Replacements in a minibinder against an archaeal HxlR-like helix-turn-helix

The target is an HxlR-like helix-turn-helix from Archaea, possibly one domain of a larger protein.

Target sequence: MNNPSSCAAQDALSLVSKKWLLLALNSIAVYGTSRYNQLLERLSPISPKGLADVLKLMEDNGLIYKSRNKDSVGYAITSKGSDLDKAALPLLKWSRPFCKDEECSLAVEIDGQLSKSHISK

Starting minibinder: GSAELEALLEKLIKFLEAKGASEAVLNKVAAIFMDAIDEVDILDEKRDSLLAEKAKDGKNAAKYQKEIDKVEKGMELIKEKMRELAAELKAAQ

Folding the sequences together gives this model.
Amino acid sequence: MNNPSSCAAQDALSLVSKKWLLLALNSIAVYGTSRYNQLLERLSPISPKGLADVLKLMEDNGLIYKSRNKDSVGYAITSKGSDLDKAALPLLKWSRPFCKDEECSLAVEIDGQLSKSHISK
Amino acid sequence: GSAELEALLEKLIKFLEAKGASEAVLNKVAAIFMDAIDEVDILDEKRDSLLAEKAKDGKNAAKYQKEIDKVEKGMELIKEKMRELAAELKAAQ
């Protein structure tokens, strides 16, 4: 089933362990098609290279794609990316009490189901 | 549209990393190239929109073609500048 050099769970863990990957993915899932400079601003203090790296990694793994539709130019989420984002929401919710409001508010706001609570830590 | 610049950035970052370039240099290069890629993508969509308008309104085809030419020249100029920058950065190593 799996090739000798990989395991599906290990591959998934390697992906989601990349700093900023889940937050960038969630930003695209919530705000829709997003350009690099919009993501760079939303995900401050992510570095320019850090964002470029996670966008490339997400694209290579089929989580996002480059959209050039008339109404949406930028990075758009795929069905695989949407499934991963939804699978990660419990983790982001679990982590919220450990974050300062400003640092975690983007993830909570991006998870529309949690935005109403803006739970204090 | 921007595929050439994306490939160039990937190769350039790998080259600079292998040469020990600082994180500050890598971040500056990434920011410059990703901004250029974003601009090319926007221009490419504008070109596609103008092509669609030209096809719908043949009476004004020459007018649309002039705008298409401007957009294509703008995209090529950006690509030329990024190729030059990449070459200069490689030569400086």

All structures and binding outcomes here are computed predictions, not measurements.

The first design makes the replacement A24E in the binder's second helix, where the alanine has no steady target contact. Modelling suggests binding about unchanged from the start, which remains the incumbent, or best design so far. The glutamate finds no partner either, which probably explains the tolerance.

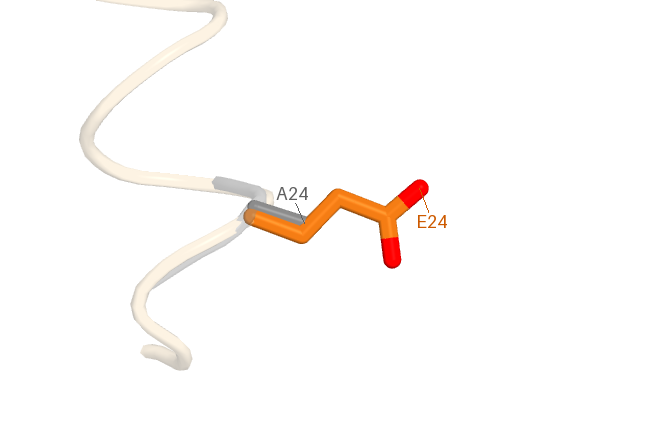
A24E, with no target residue near enough to draw; close-ups show old side chains in gray, new ones in orange and target residues in blue. The close-ups each come from a single predicted structure, whose polar contacts are dashed; only those that persist from model to model count as bonds in the text.

Consider A52E, farther along that helix at another alanine without a lasting contact. Predicted affinity is neither raised nor lowered, and the incumbent stays. The new carboxylate forms no stable pairing with the target.

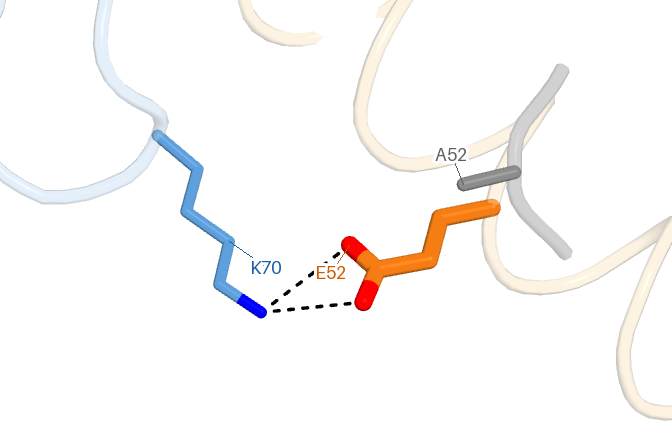
A52E with target K70.

In E17M/A31L/E45K, the outgoing E17 forms a salt bridge with target K49, A31 rests on target P48, and E45 lies against target K70 and V73. The computed result is a binder far inferior to the incumbent. No reliable pose emerges. Losing a salt bridge and bringing lysine near lysine could both hurt, but the replacements cannot be judged separately.

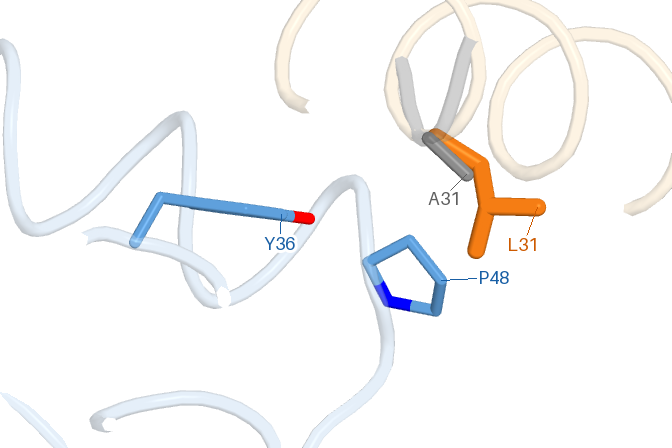
A31L laid onto the earlier design's pose, with target Y36 and P48.

E23D shortens a second-helix glutamate that makes no steady target contact. The prediction suggests essentially unchanged binding, and it is not kept. The aspartate is also unpaired. Elsewhere, binder S2 gains a hydrogen bond to target K66 and binder E45 reaches target R68 and N69, without evident benefit.

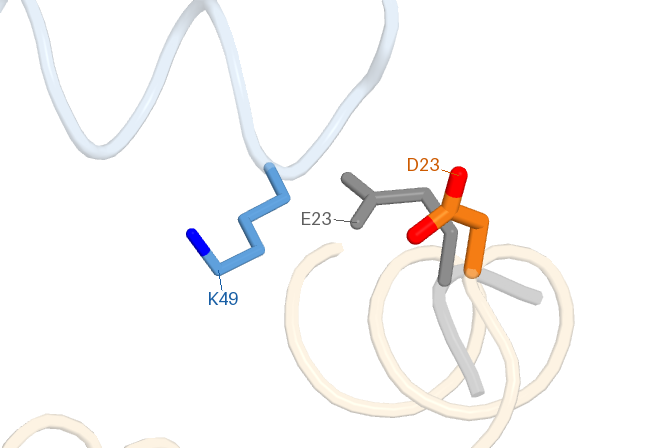
E23D with target K49.

Take D44W, at a second-helix aspartate that lies against target R68 and forms a salt bridge with it. Relative to the incumbent, predicted affinity is lowered. Tryptophan still touches the arginine, but the salt bridges from both binder positions 44 and 48 disappear. Although binder D38 gains a hydrogen bond to the backbone of target Y36, R68 appears better served by negative charge than by an aromatic face.

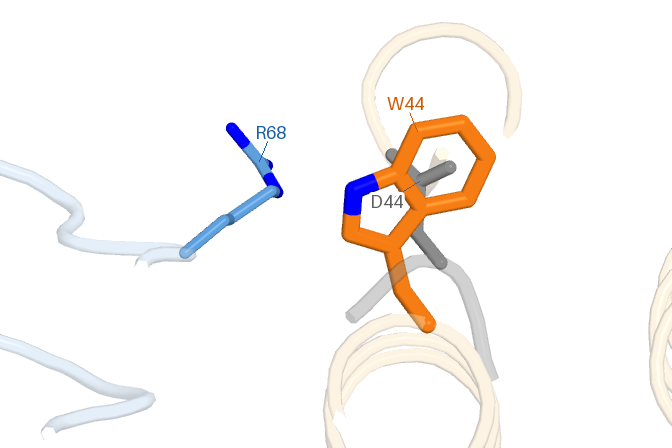
D44W with target R68.

L26A/M34Q changes two hydrophobic residues in the second helix: L26 leans on target K49, and M34 on target Y36 and A52. This binder is expected to be far inferior to the incumbent. The complex cannot be placed with confidence. Trimming one side chain and making the other polar plausibly removes important nonpolar packing, though either could be responsible.

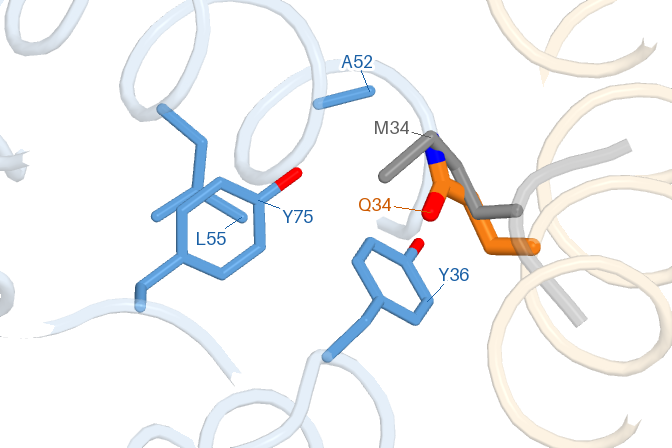
M34Q with target Y36, A52, L55 and Y75.

S2E/D41T alters a first-helix serine that only grazes target K66 and a second-helix aspartate that forms a salt bridge with it. Modelling suggests poorer binding. The new E2 pairs with target K66 and R68, while T41 touches target V73. Salt bridges from the binder's possibly mobile N-terminus may be a poor substitute for the one from D41.

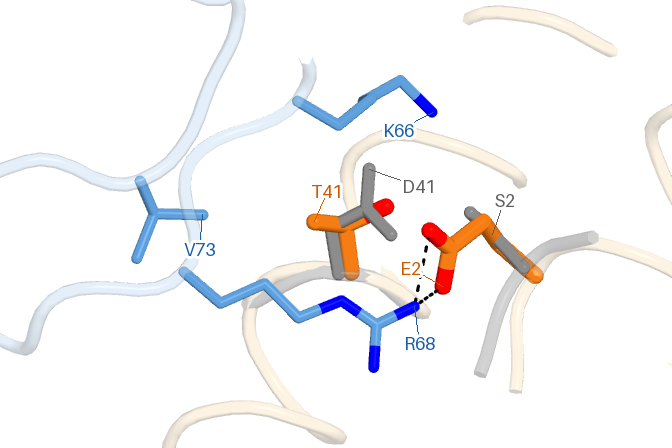
D41T and S2E with target K66, R68 and V73.

Next comes L26K/E45R, where the leucine contacts target K49 and the glutamate contacts target K70 and V73. Computed affinity falls below the incumbent's. K26 stays against K49, and R45 packs along target R68, K70 and V73, hydrogen bonding to the backbone of R68 and K70. Binder I13 reaches K49, while binder I42 leaves target R35. Both replacements put positive charge beside basic target residues, which may outweigh the added contacts.

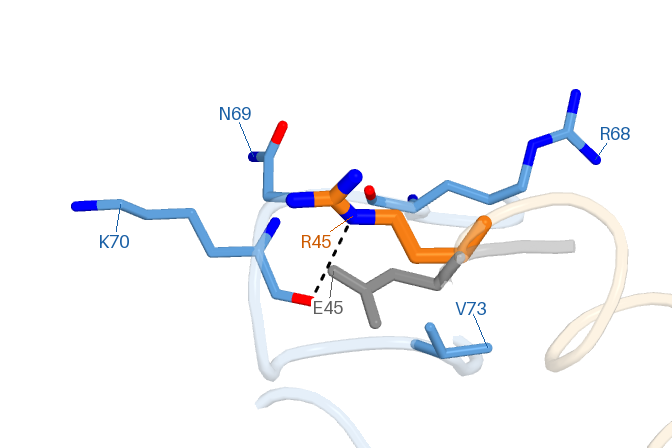
E45R with target R68, N69, K70 and V73.

D35N puts an amide in place of a second-helix carboxylate that hydrogen bonds to target N37. The binder is predicted to be superior and becomes the incumbent. The hydrogen bond persists, and binder E45 now touches target N69. A neutral group that both donates and accepts hydrogen bonds may suit N37 better and cost less to shield from water, though the contacts alone hardly explain the gain.

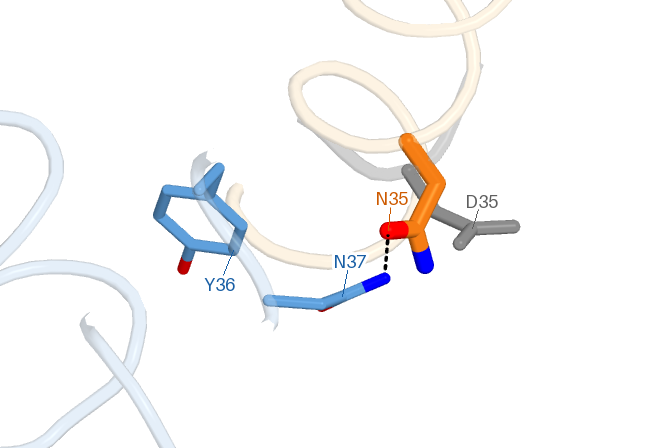
D35N with target Y36 and N37.

In A30I/E45Y, the alanine sits against target P48 and K49. The glutamate runs along target R68, N69, K70 and V73, with a hydrogen bond to the K70 backbone. The prediction points to poorer binding than the incumbent's. I30 keeps its neighbours, but Y45 retains only R68 and V73. Binder L26 loses target K49 and binder M34 loses target A52, suggesting that added bulk shifts the helix, even as binder E6 escapes the like charge of target E59.

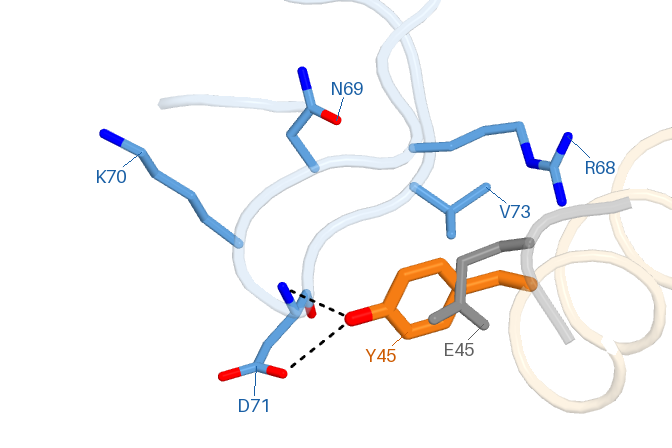
E45Y with target R68, N69, K70, D71 and V73.

Consider A31F/A52E, which replaces the binder alanine resting on target P48 and the one with no steady contact. Predicted affinity is raised, and this design becomes the incumbent. F31 spans target L40 and P48, while E52 remains unpaired. Because A52E alone made little difference earlier, the ring's coverage of this hydrophobic patch is the likely cause. The gain comes despite binder R47 approaching the like-charged target R68.

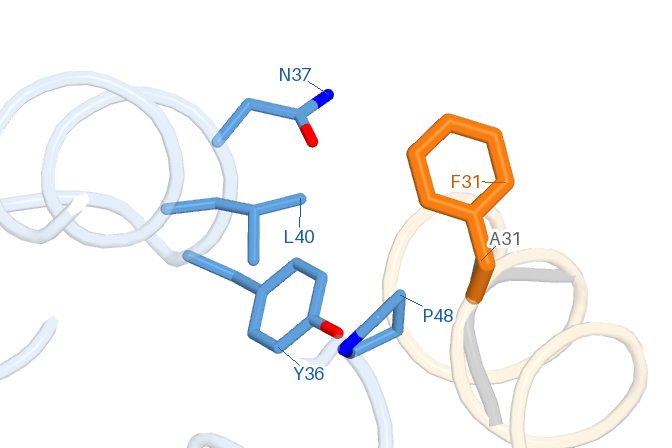
A31F with target Y36, N37, L40 and P48.

K73A removes a lysine from the binder's third helix, where it has no lasting target contact. The modelled binder is on par with the incumbent, which stays. Alanine makes no contact either, consistent with a position outside the interface.

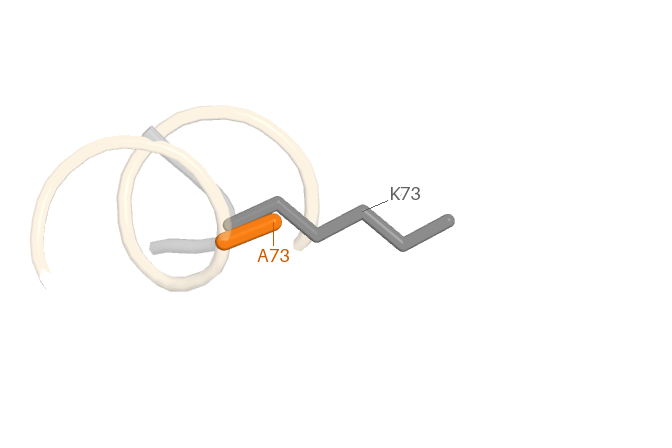
K73A, with no target residue near enough to draw.

E6N/F31W/D38W starts from binder E6, paired with target K66 but close to target E59; F31, on target L40 and P48; and D38, packed and charge-paired with target R35. Modelling suggests far poorer binding. N6 hydrogen bonds to K66, W38 lies on R35 and target V73, and W31 merely brushes the patch. Binder N27 loses its hydrogen bond to target S47 and binder I42 leaves R35, though binder I13 reaches target K49. Lost salt bridges and an oversized ring may all contribute.

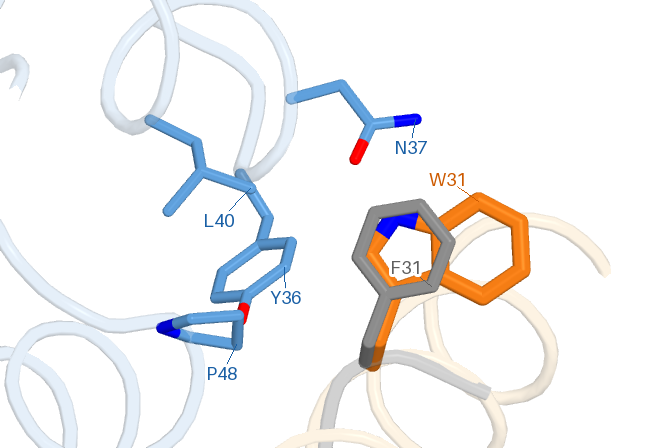
F31W with target Y36, N37, L40 and P48.

Take E45L, at the glutamate lying against target N69, K70 and V73. Expected affinity is about level with the incumbent's, so it is not carried forward. Leucine touches the same residues, and binder R47 moves away from target R68. Position 45 therefore seems to need no negative charge, provided the side chain fits the loop.

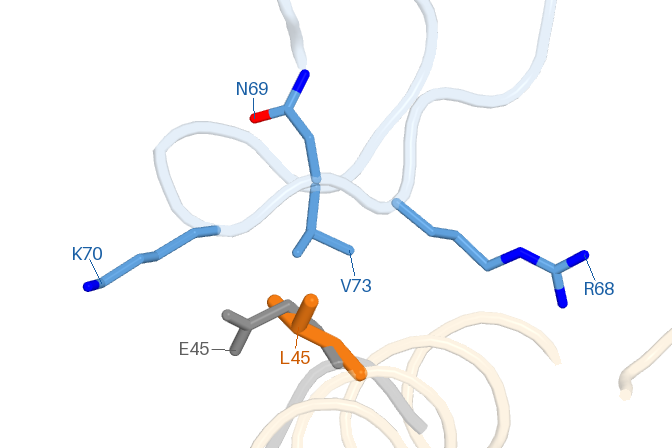
E45L with target R68, N69, K70 and V73.

E10G/L26A/M34N replaces a first-helix glutamate that packs and forms a salt bridge with target K56, the leucine on target K49, and the methionine on target Y36 and A52. The predicted binder is far inferior to the incumbent. G10 loses contact, A26 still touches K49, and N34 keeps only Y36. Binder D48 loses its salt bridge to target R68, while binder D38 gains a hydrogen bond to the target N37 backbone. Thinner packing is again suspect, and glycine may also destabilize the helix.

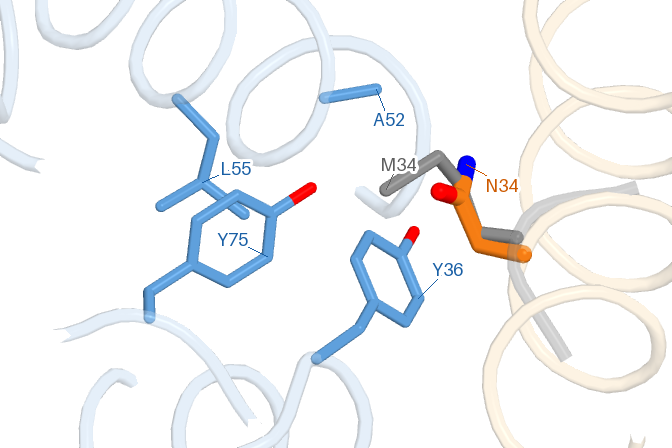
M34N with target Y36, A52, L55 and Y75.

L26Y/E45F installs aromatic rings in place of the leucine on target K49 and the glutamate on target N69, K70 and V73. The computation suggests poorer binding than the incumbent's. Both rings keep those neighbours, and F45 adds target R68. The contacts do not explain the decline, although rigid rings may fit these sites less comfortably.

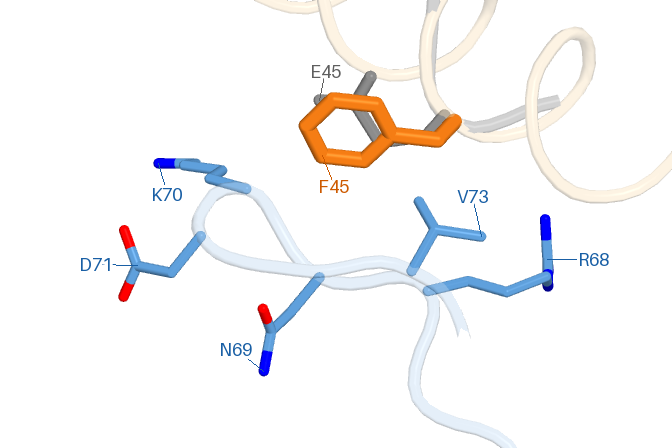
E45F with target R68, N69, K70, D71 and V73.

Consider L9Y/V25L/I42V. L9 in the first helix and V25 in the second have no steady target contacts, while I42 rests on target R35. Predicted affinity is raised, and this design takes over as incumbent. Y9 reaches target A52, L25 stays off the interface, and V42 only skims target R35 and V73. Binder I13 and E17 now pack against target K49, and binder R47 withdraws from target R68. Closer engagement of the first helix is a plausible reason, but no single replacement can be credited.

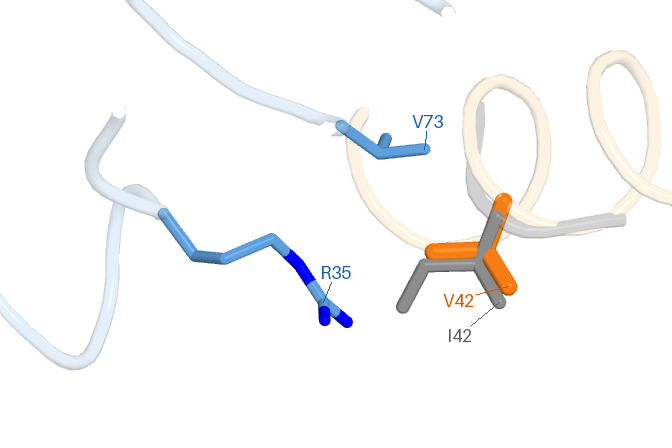
I42V with target R35 and V73.

That design is the best overall, carrying L9Y/V25L/A31F/D35N/I42V/A52E. It is predicted to bind far better than the start, with a confidently modelled interface.

Final minibinder: GSAELEALYEKLIKFLEAKGASEALLNKVAFIFMNAIDEVDVLDEKRDSLLEEKAKDGKNAAKYQKEIDKVEKGMELIKEKMRELAAELKAAQ

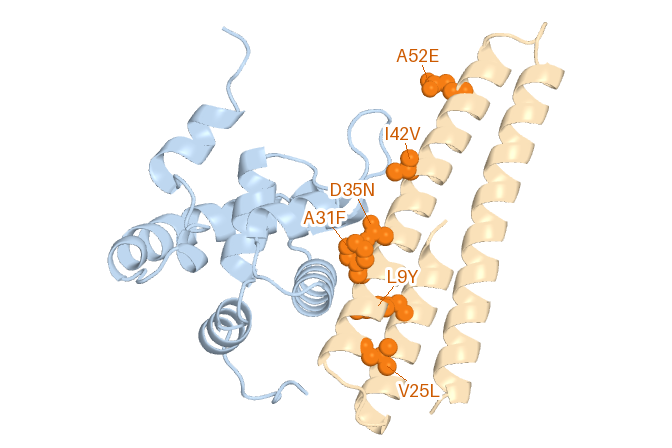
The final complex, with the target pale blue, the binder pale orange and side chains that differ from the start as orange spheres.

The predictions favor a hydrophobic centre supplied by the binder's first two helices. Binder F31 covers target L40 and P48, M34 meets target Y36 and A52, and Y9 joins it at A52. Binder I13, L26 and a small A30 pack against target K49. Among polar contacts, binder N27 hydrogen bonds to target S47 and the K49 backbone, and asparagine is preferred over aspartate at binder position 35, facing target N37.

Around that centre, the predictions favor acidic binder residues facing basic target ones: E17 at K49, D38 at R35, E6 and D41 at K66, and D44 and D48 at R68. Binder E10 lies against target K56. Position 45 accepts glutamate or leucine, while the replacements tried at binder positions 23, 24, 52 and 73 matter little.

The clearest thing to avoid is trading binder D44's charge for aromatic bulk. Other warnings come from combined replacements and are less certain: positive or aromatic residues at binder positions 26 and 45, alanine at 26 with a polar residue at 34, extra bulk at 30, leucine or tryptophan at 31, and removal of the other acidic partners.